# Point mutations at a nanobody interface with chorismate mutase

The target is a bacterial chorismate mutase, an enzyme that converts chorismate to prephenate in aromatic amino acid biosynthesis.

Target sequence: MPTTRAIRGATTVPHDDPHQIAVAVTELVEELTEANALAPHEIVSAIFTVTTDLTSAFPAVAARAAGWEQVPLLCTTEIPVPDGMPRCIRVLLHVERAWGDRRPVPAYLRGAGALRPDLALAPSRPRESPAPAVRRSRPAA

The binder is a nanobody (VHH) with this starting sequence: QLQLVESGGGLVQAGGSMRLSCAASRNIINYLMGWHRQAPGKQRELVAKIYYDVTRLADSVKGRFTISRDNTKNTVYLQMNSLKVEDTAVYYCAAYDYRPGKNYWGQGTQVTVSS

Backbone model:
Amino acid sequence: MPTTRAIRGATTVPHDDPHQIAVAVTELVEELTEANALAPHEIVSAIFTVTTDLTSAFPAVAARAAGWEQVPLLCTTEIPVPDGMPRCIRVLLHVERAWGDRRPVPAYLRGAGALRPDLALAPSRPRESPAPAVRRSRPAA
Amino acid sequence: QLQLVESGGGLVQAGGSMRLSCAASRNIINYLMGWHRQAPGKQRELVAKIYYDVTRLADSVKGRFTISRDNTKNTVYLQMNSLKVEDTAVYYCAAYDYRPGKNYWGQGTQVTVSS
Repeated sequence: MPTTRAIRGATTVPHDDPHQIAVAVTELVEELTEANALAPHEIVSAIFTVTTDLTSAFPAVAARAAGWEQVPLLCTTEIPVPDGMPRCIRVLLHVERAWGDRRPVPAYLRGAGALRPDLALAPSRPRESPAPAVRRSRPAA
Repeated sequence: QLQLVESGGGLVQAGGSMRLSCAASRNIINYLMGWHRQAPGKQRELVAKIYYDVTRLADSVKGRFTISRDNTKNTVYLQMNSLKVEDTAVYYCAAYDYRPGKNYWGQGTQVTVSS
């Protein structure tokens, strides 16, 4: 009964700063893990993208620090489409497990909530209030 | 090229405390740093790791051990409290790169916990 499903996530940072990137990616990894009850061995692959204005750190380092040491990780750039969301970090997960009737739960944190306003429902974590993003971009894939 | 040198190991009674240090030969601020241990006849296991403010500890040491770093001294610490005989092992400092095969290891320091 194991099947593979994909899970998407995104977040933003205020500046191209390695500490800010580490914190934001850790937050995103933890939210995806909690919302989907993930065990790291269930993650077949994780692909991170960063917008071209982020060059100071690899998201994969923070993901390994947060418990994804054995997860196959790839970091790459997001294509630089004009007027895209700045300082954005995205992730695509492929997860193999007995899904049954459960559905993947995506995570769009901080300014990335503007990419999927249809998913920005009641808050599930009241720890932090990310700044609202200016609505200038197409909906995220 | 990154060299790691552990220190602070030795003999300690159960229930005691000990702090290990790992001195790096250059700036480690951007490295994921960690401590591993290997008891006789067992596989090397992760004890703790740190990257900026993010820390993780193995379940067997949560509440007893703390990992920290002093970037001005290029040093990572492992504070070990409430030590148990099963904590007896050689403790290794590690620095990780995201690229496979780019990890750095120290030569290890022996910790022996007597009952």

The site spans two target helices, one bearing Pro18, His19, Ala22 and Thr26, the other Ala60, Val61, Ala62, Arg64, Ala65 and Ala66, together with nearby loop and strand residues. Numbering is sequential along each chain and follows no antibody scheme.

All structures and binding outcomes are computed predictions, with no measurements behind them. Each trial makes one mutation in the working design, the best nanobody up to that point, and is compared with it.

## Around the target's Arg64 helix

Trial 1 changes lysine 49 to aspartate in CDR2. The lysine forms a salt bridge with target Glu69, hydrogen-bonds to the Arg64 backbone and rests against Ala65. For this variant, predicted affinity declines. No reliable pose emerges, but aspartate probably cannot reach the same partners, and its negative charge would repel Glu69.

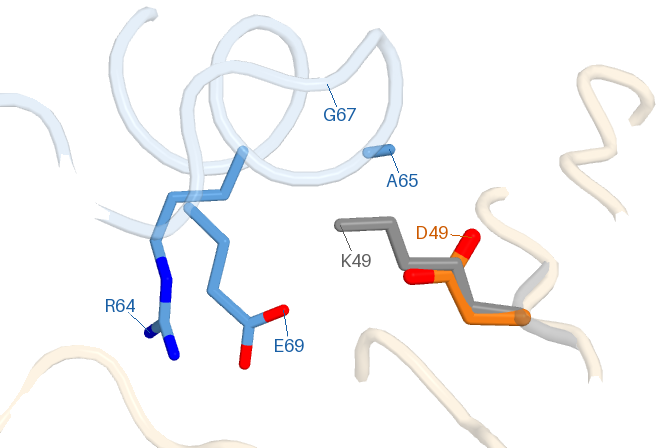
Lysine 49 to aspartate, overlaid on the earlier pose, with the old side chain gray, the new one orange and target Arg64, Ala65 and Glu69 blue. These views use one predicted model apiece and draw its polar contacts as dashes; a bond that most other predictions lack is treated as absent in the text.

Trial 2 changes leucine 32 to lysine in CDR1, where the leucine lies against target Arg64 and Ala65. The model suggests that this leaves affinity lower than before. The variant's placement is uncertain; a likely cause is the exchange of a nonpolar contact for a positive charge beside the target's arginine.

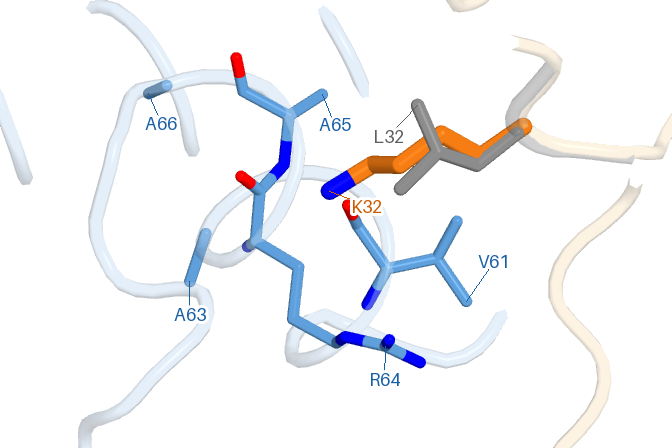
Leucine 32 to lysine, overlaid on the earlier pose, near target Val61, Arg64 and Ala65.

Trial 3 changes tyrosine 98 to tryptophan in CDR3. The tyrosine contacts target Phe58 and Ala60. The variant is predicted to bind the target worse. Its contacts cannot be assigned with confidence, though the larger indole may fit poorly where a single ring sat.

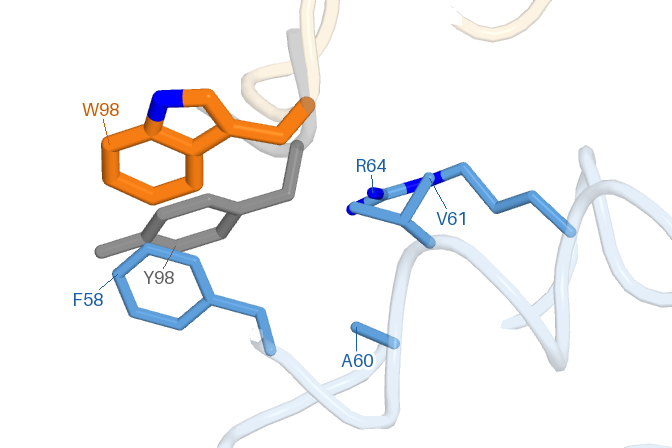
Tyrosine 98 to tryptophan, with target Phe58, Ala60, Val61 and Arg64.

Trial 4 changes tyrosine 98 to phenylalanine, removing the hydroxyl from the ring that meets target Phe58 and Ala60. In the prediction, this seems to hurt binding. No dependable structure results. Taken with the tryptophan, this suggests that aromatic character is insufficient and that the hydroxyl contributes, although the contacts do not show how.

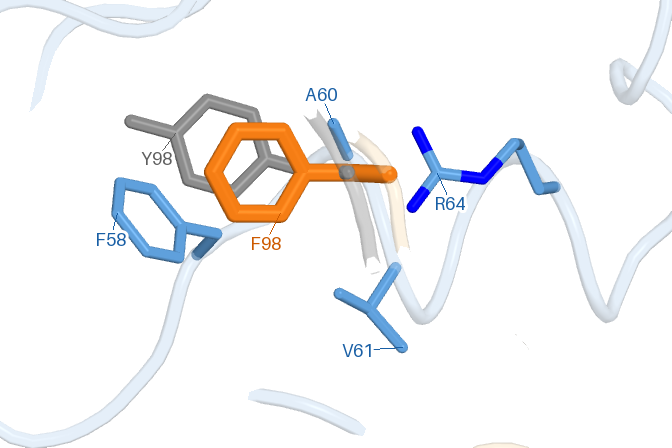
Tyrosine 98 to phenylalanine, beside target Phe58 and Ala60.

Trial 5 changes tyrosine 51 to tryptophan in CDR2. The tyrosine bridges both target helices, touching Ala22, Val61, Ala62 and Ala65. For this variant, the modelled interface binds worse, and its geometry is unresolved. Such small target side chains let a ring approach the helices closely, perhaps leaving little room for a wider one.

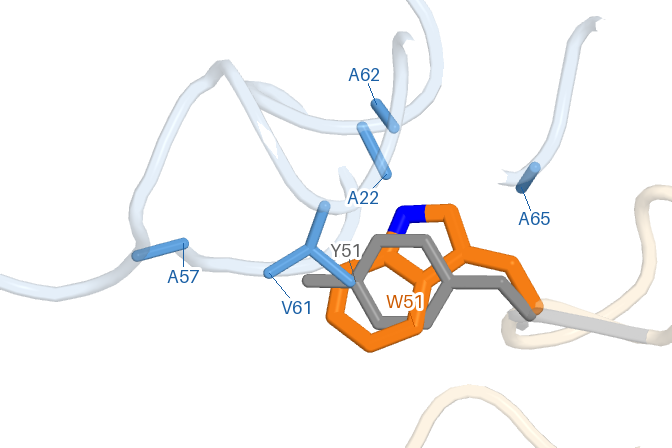
Tyrosine 51 to tryptophan, overlaid on the earlier pose, among target Ala22, Val61, Ala62 and Ala65.

Trial 6 changes tyrosine 51 to phenylalanine, on the same alanine and valine patch of the target. Computed affinity declines, and no trustworthy pose is found. A nonpolar patch might be expected to accept phenylalanine, and the tyrosine hydroxyl has no identified partner on the target, so the contacts leave this result unexplained.

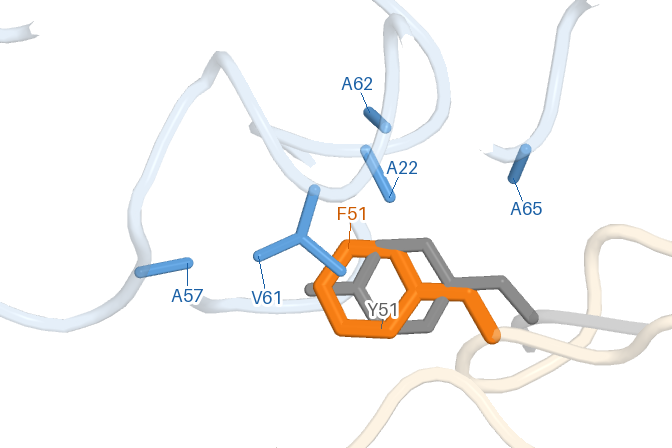
Tyrosine 51 to phenylalanine, with target Ala22, Val61, Ala62 and Ala65.

## CDR2 across the two helices

Trial 7 changes aspartate 53 to leucine. The aspartate sits against target His19 and hydrogen-bonds to it. According to the model, affinity is lower than before. The complex is not placed reliably, but leucine, though similar in size, cannot supply that side-chain hydrogen bond, which plausibly accounts for the loss.

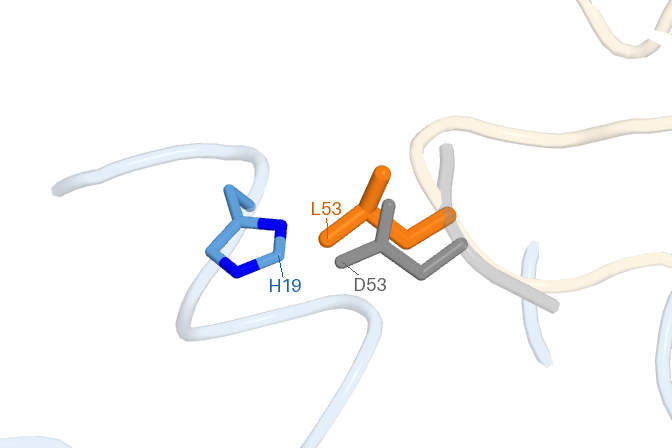
Aspartate 53 to leucine, beside target His19.

Trial 8 changes arginine 56 to valine. The arginine hydrogen-bonds to the backbone of target Ala66 and lies along Ala66 and Gly67, at the end of the helix. The variant is expected to bind worse, and it has no well-defined pose. Valine presumably lacks both the reach and the donor groups to engage that backbone.

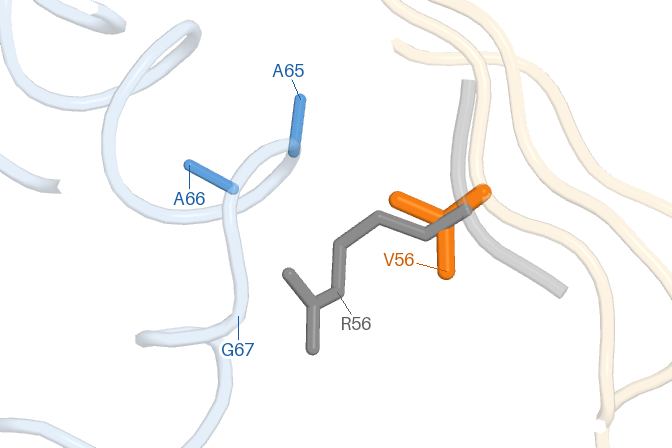
Arginine 56 to valine, with target Ala65, Ala66 and Gly67.

Trial 9 changes tyrosine 52 to asparagine. The tyrosine leans on target Pro18 and His19. This mutation seems to hurt predicted binding, and the new contacts remain uncertain. Proline and histidine rings both pair well with an aromatic face, which a small polar amide probably cannot replace.

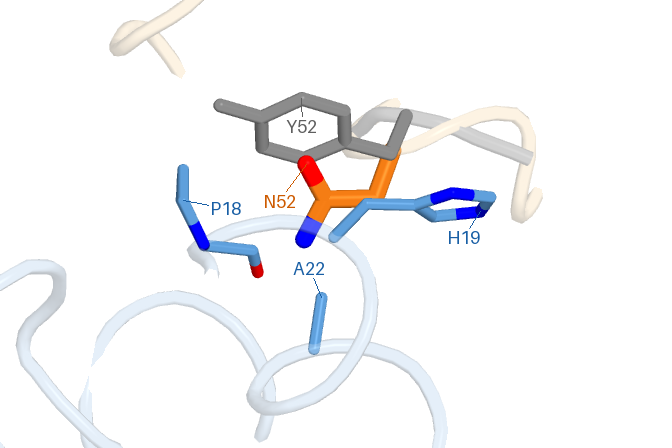
Tyrosine 52 to asparagine, overlaid on the earlier pose, near target Pro18, His19 and Ala22.

Trial 10 changes tyrosine 52 to phenylalanine, again opposite target Pro18 and His19. For this variant, the modelled interface binds better, and it becomes the working design. Phe52 keeps both contacts and adds target Ala22. Without the hydroxyl, the ring may settle more closely onto this largely nonpolar surface.

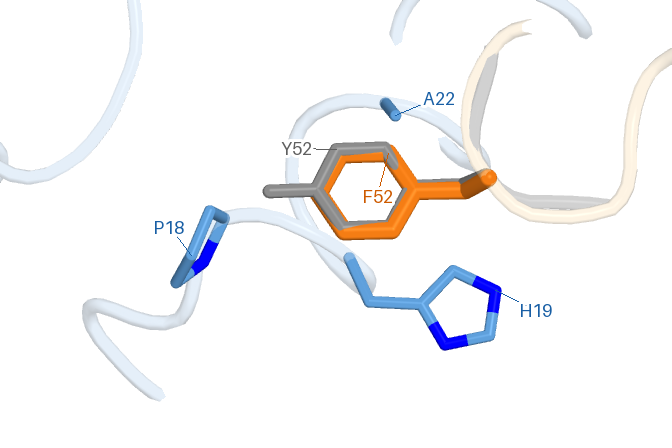
Tyrosine 52 to phenylalanine, with the earlier binder overlaid on the new pose, near target Pro18, His19 and Ala22.

Trial 11 changes tyrosine 51 to methionine in the design now carrying Phe52. The tyrosine still covers target Ala22, Val61, Ala62 and Ala65. Predicted affinity declines sharply, with no credible pose. Methionine is hydrophobic but flexible, and apparently cannot stand in for a flat, hydroxyl-bearing ring between the helices.

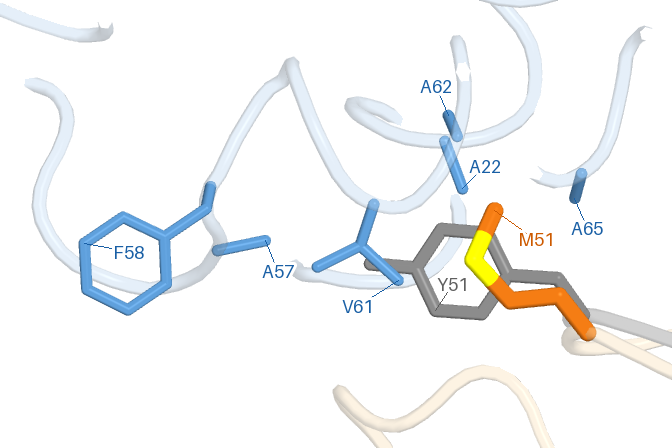
Tyrosine 51 to methionine, among target Ala22, Val61, Ala62 and Ala65.

Trial 12 changes phenylalanine 52 to glutamine, replacing the ring that touches target Pro18, His19 and Ala22. The model suggests that this leaves affinity far lower. The binding geometry is unclear, but the result agrees with the asparagine trial: this patch seems to prefer an aromatic surface to an amide of either length.

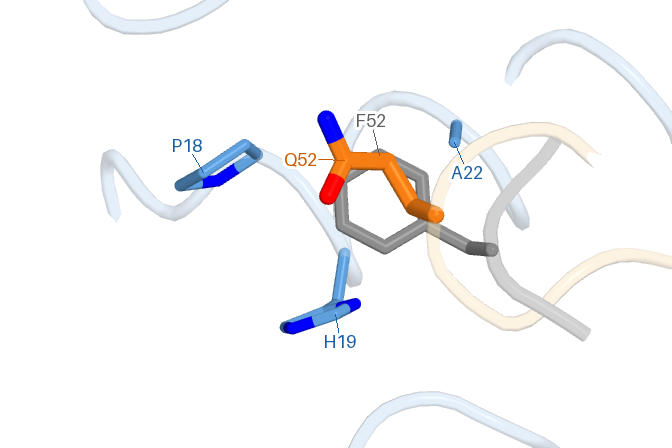
Phenylalanine 52 to glutamine, with target Pro18, His19 and Ala22.

Trial 13 changes arginine 56 to glutamine. In the working design, the arginine contacts target Ala66 and hydrogen-bonds to its backbone. The variant is predicted to bind much worse and cannot be positioned with confidence. Glutamine, unlike valine, can donate hydrogen bonds, so arginine's length or positive charge probably matters too.

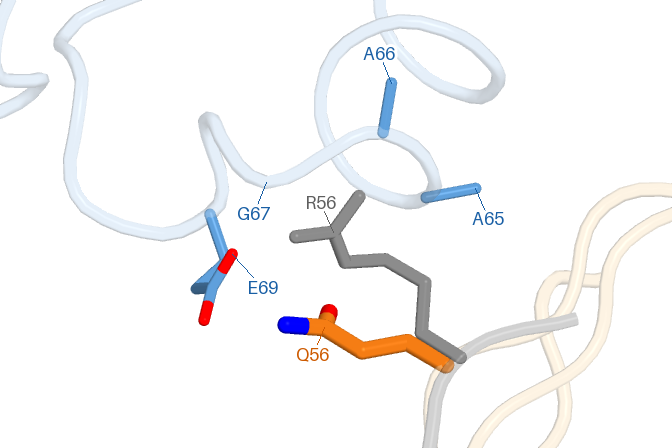
Arginine 56 to glutamine, near target Ala66, Gly67 and Glu69.

Trial 14 changes tyrosine 51 to threonine, at the contact with target Ala22, Val61, Ala62 and Ala65. In the model, this seems to hurt binding badly, and no settled pose results. Threonine offers a hydroxyl but is probably too short to span the patch. The substitutions here suggest that tyrosine's shape and hydroxyl are needed together.

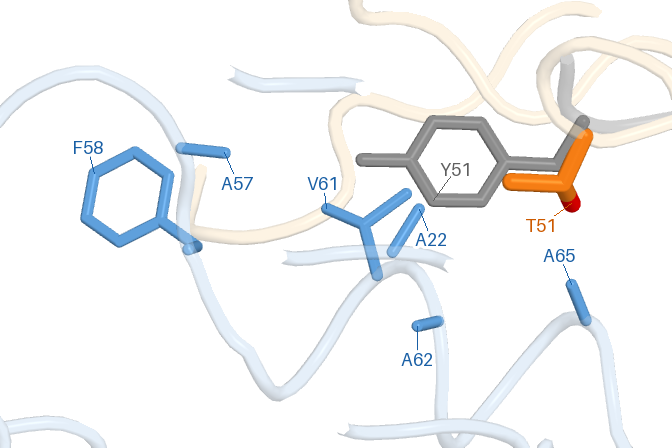
Tyrosine 51 to threonine, overlaid on the earlier pose, with target Ala22, Val61, Ala62 and Ala65.

## The CDR3 contacts and target His19

Trial 15 changes aspartate 97 to arginine in CDR3. The aspartate hydrogen-bonds through its own backbone to target Arg64. For this variant, the computed interface binds better, and Arg97 joins Phe52 in the working design. The arginine itself makes no persistent target contact. Instead, binder Tyr96 now meets target Arg64, while binder Tyr98 touches target Cys75 and hydrogen-bonds to its backbone. The benefit therefore appears indirect, perhaps through a loop conformation that presents the neighboring aromatic residues better.

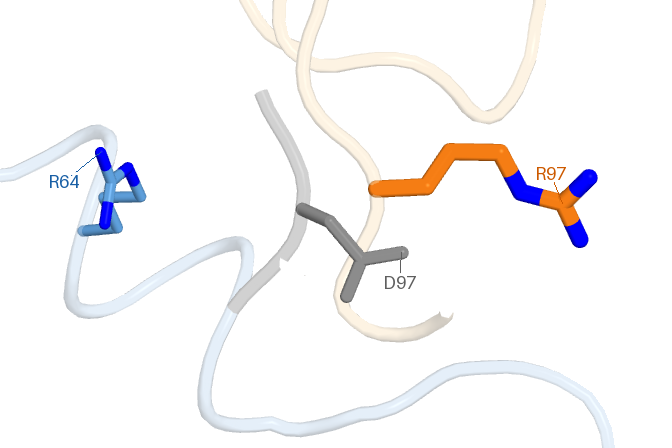
Aspartate 97 to arginine, with target Arg64.

Trial 16 changes aspartate 53 to lysine in CDR2, at the hydrogen bond to target His19. Predicted affinity declines steeply, and the pose is indeterminate. Neither lysine nor leucine offers a side-chain hydrogen-bond acceptor, which suggests that the histidine favors a short, acidic partner.

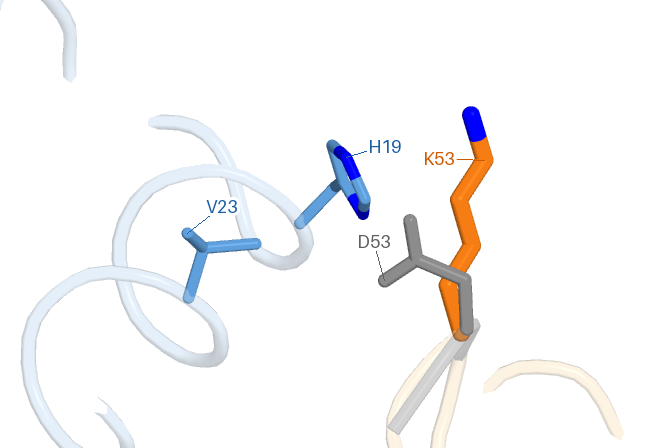
Aspartate 53 to lysine, near target His19 and Val23.

Trial 17 changes tyrosine 96 to tryptophan in CDR3, where the tyrosine rests on target Arg64. The model suggests that this leaves affinity far higher, and the mutation is carried forward. Trp96 retains that contact and extends over target Ala60 and Val61. Elsewhere, binder Asn30 gains a hydrogen bond to the backbone of target Ser56, binder Tyr98 reaches target Leu74, and binder Arg56 loses a contact with target Gly67. The broader indole probably covers more nonpolar helix surface and may help seat the surrounding loops.

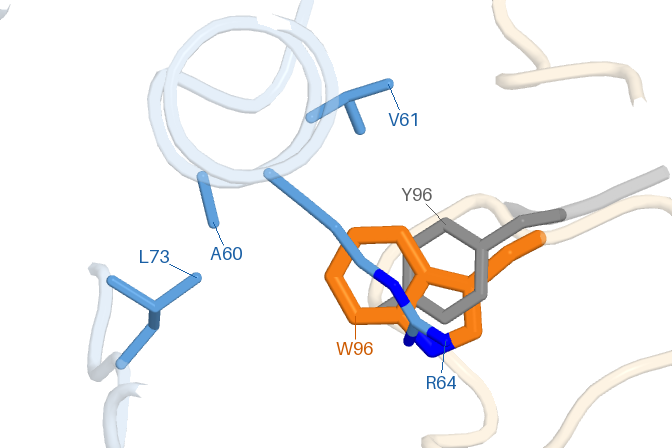
Tyrosine 96 to tryptophan, with target Ala60, Val61, Arg64 and Leu73.

Trial 18 changes tyrosine 98 to aspartate. The tyrosine now touches target Phe58, Ala60, Leu74 and Cys75 and hydrogen-bonds to the Cys75 backbone. The variant is predicted to bind far worse, so the tyrosine stays. Asp98 keeps only the Phe58 contact, and binder Arg99 loses its own contact with that target residue. A short, charged side chain is probably ill suited to this hydrophobic surface.

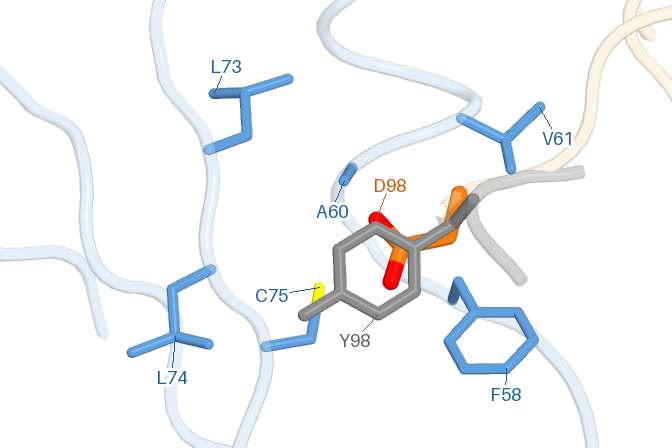
Tyrosine 98 to aspartate, with target Phe58, Ala60, Leu74 and Cys75.

## The whole interface

The best design combines tyrosine 52 to phenylalanine, aspartate 97 to arginine and tyrosine 96 to tryptophan. It is predicted to bind far better than the starting nanobody, with a confidently modelled interface.

Final sequence: QLQLVESGGGLVQAGGSMRLSCAASRNIINYLMGWHRQAPGKQRELVAKIYFDVTRLADSVKGRFTISRDNTKNTVYLQMNSLKVEDTAVYYCAAWRYRPGKNYWGQGTQVTVSS

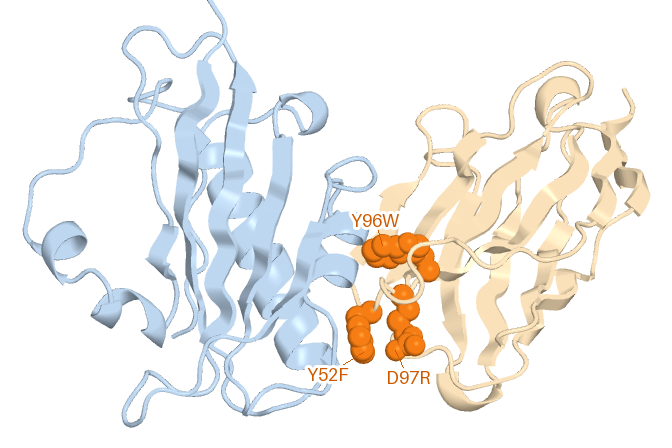
The final complex, with the target pale blue, the binder pale orange and the side chains that differ from the start as orange spheres.

The predictions favor a binder that covers this target's nonpolar patches with aromatic side chains, each matched to its position. Binder Tyr51 bridges the helices, Phe52 covers target Pro18, His19 and Ala22, Trp96 lies over target Ala60, Val61 and Arg64, and Tyr98 reaches from target Phe58 to Cys75. The rings are not interchangeable: phenylalanine is favored over tyrosine at 52, and tryptophan at 96, yet neither is at 51 or 98.

Around this core, the predictions favor nonpolar Leu32 and specific polar partners on the binder: Lys49 for target Glu69, Asp53 for target His19 and Arg56 for the target Ala66 backbone. Arginine is preferred to aspartate at 97, apparently for its effect on its neighbors. The changes to avoid are charge reversal at 49 or 53, a nonpolar residue at 53, lysine at 32, shorter side chains at 56, and loss of the ring at 51, 52 or 98.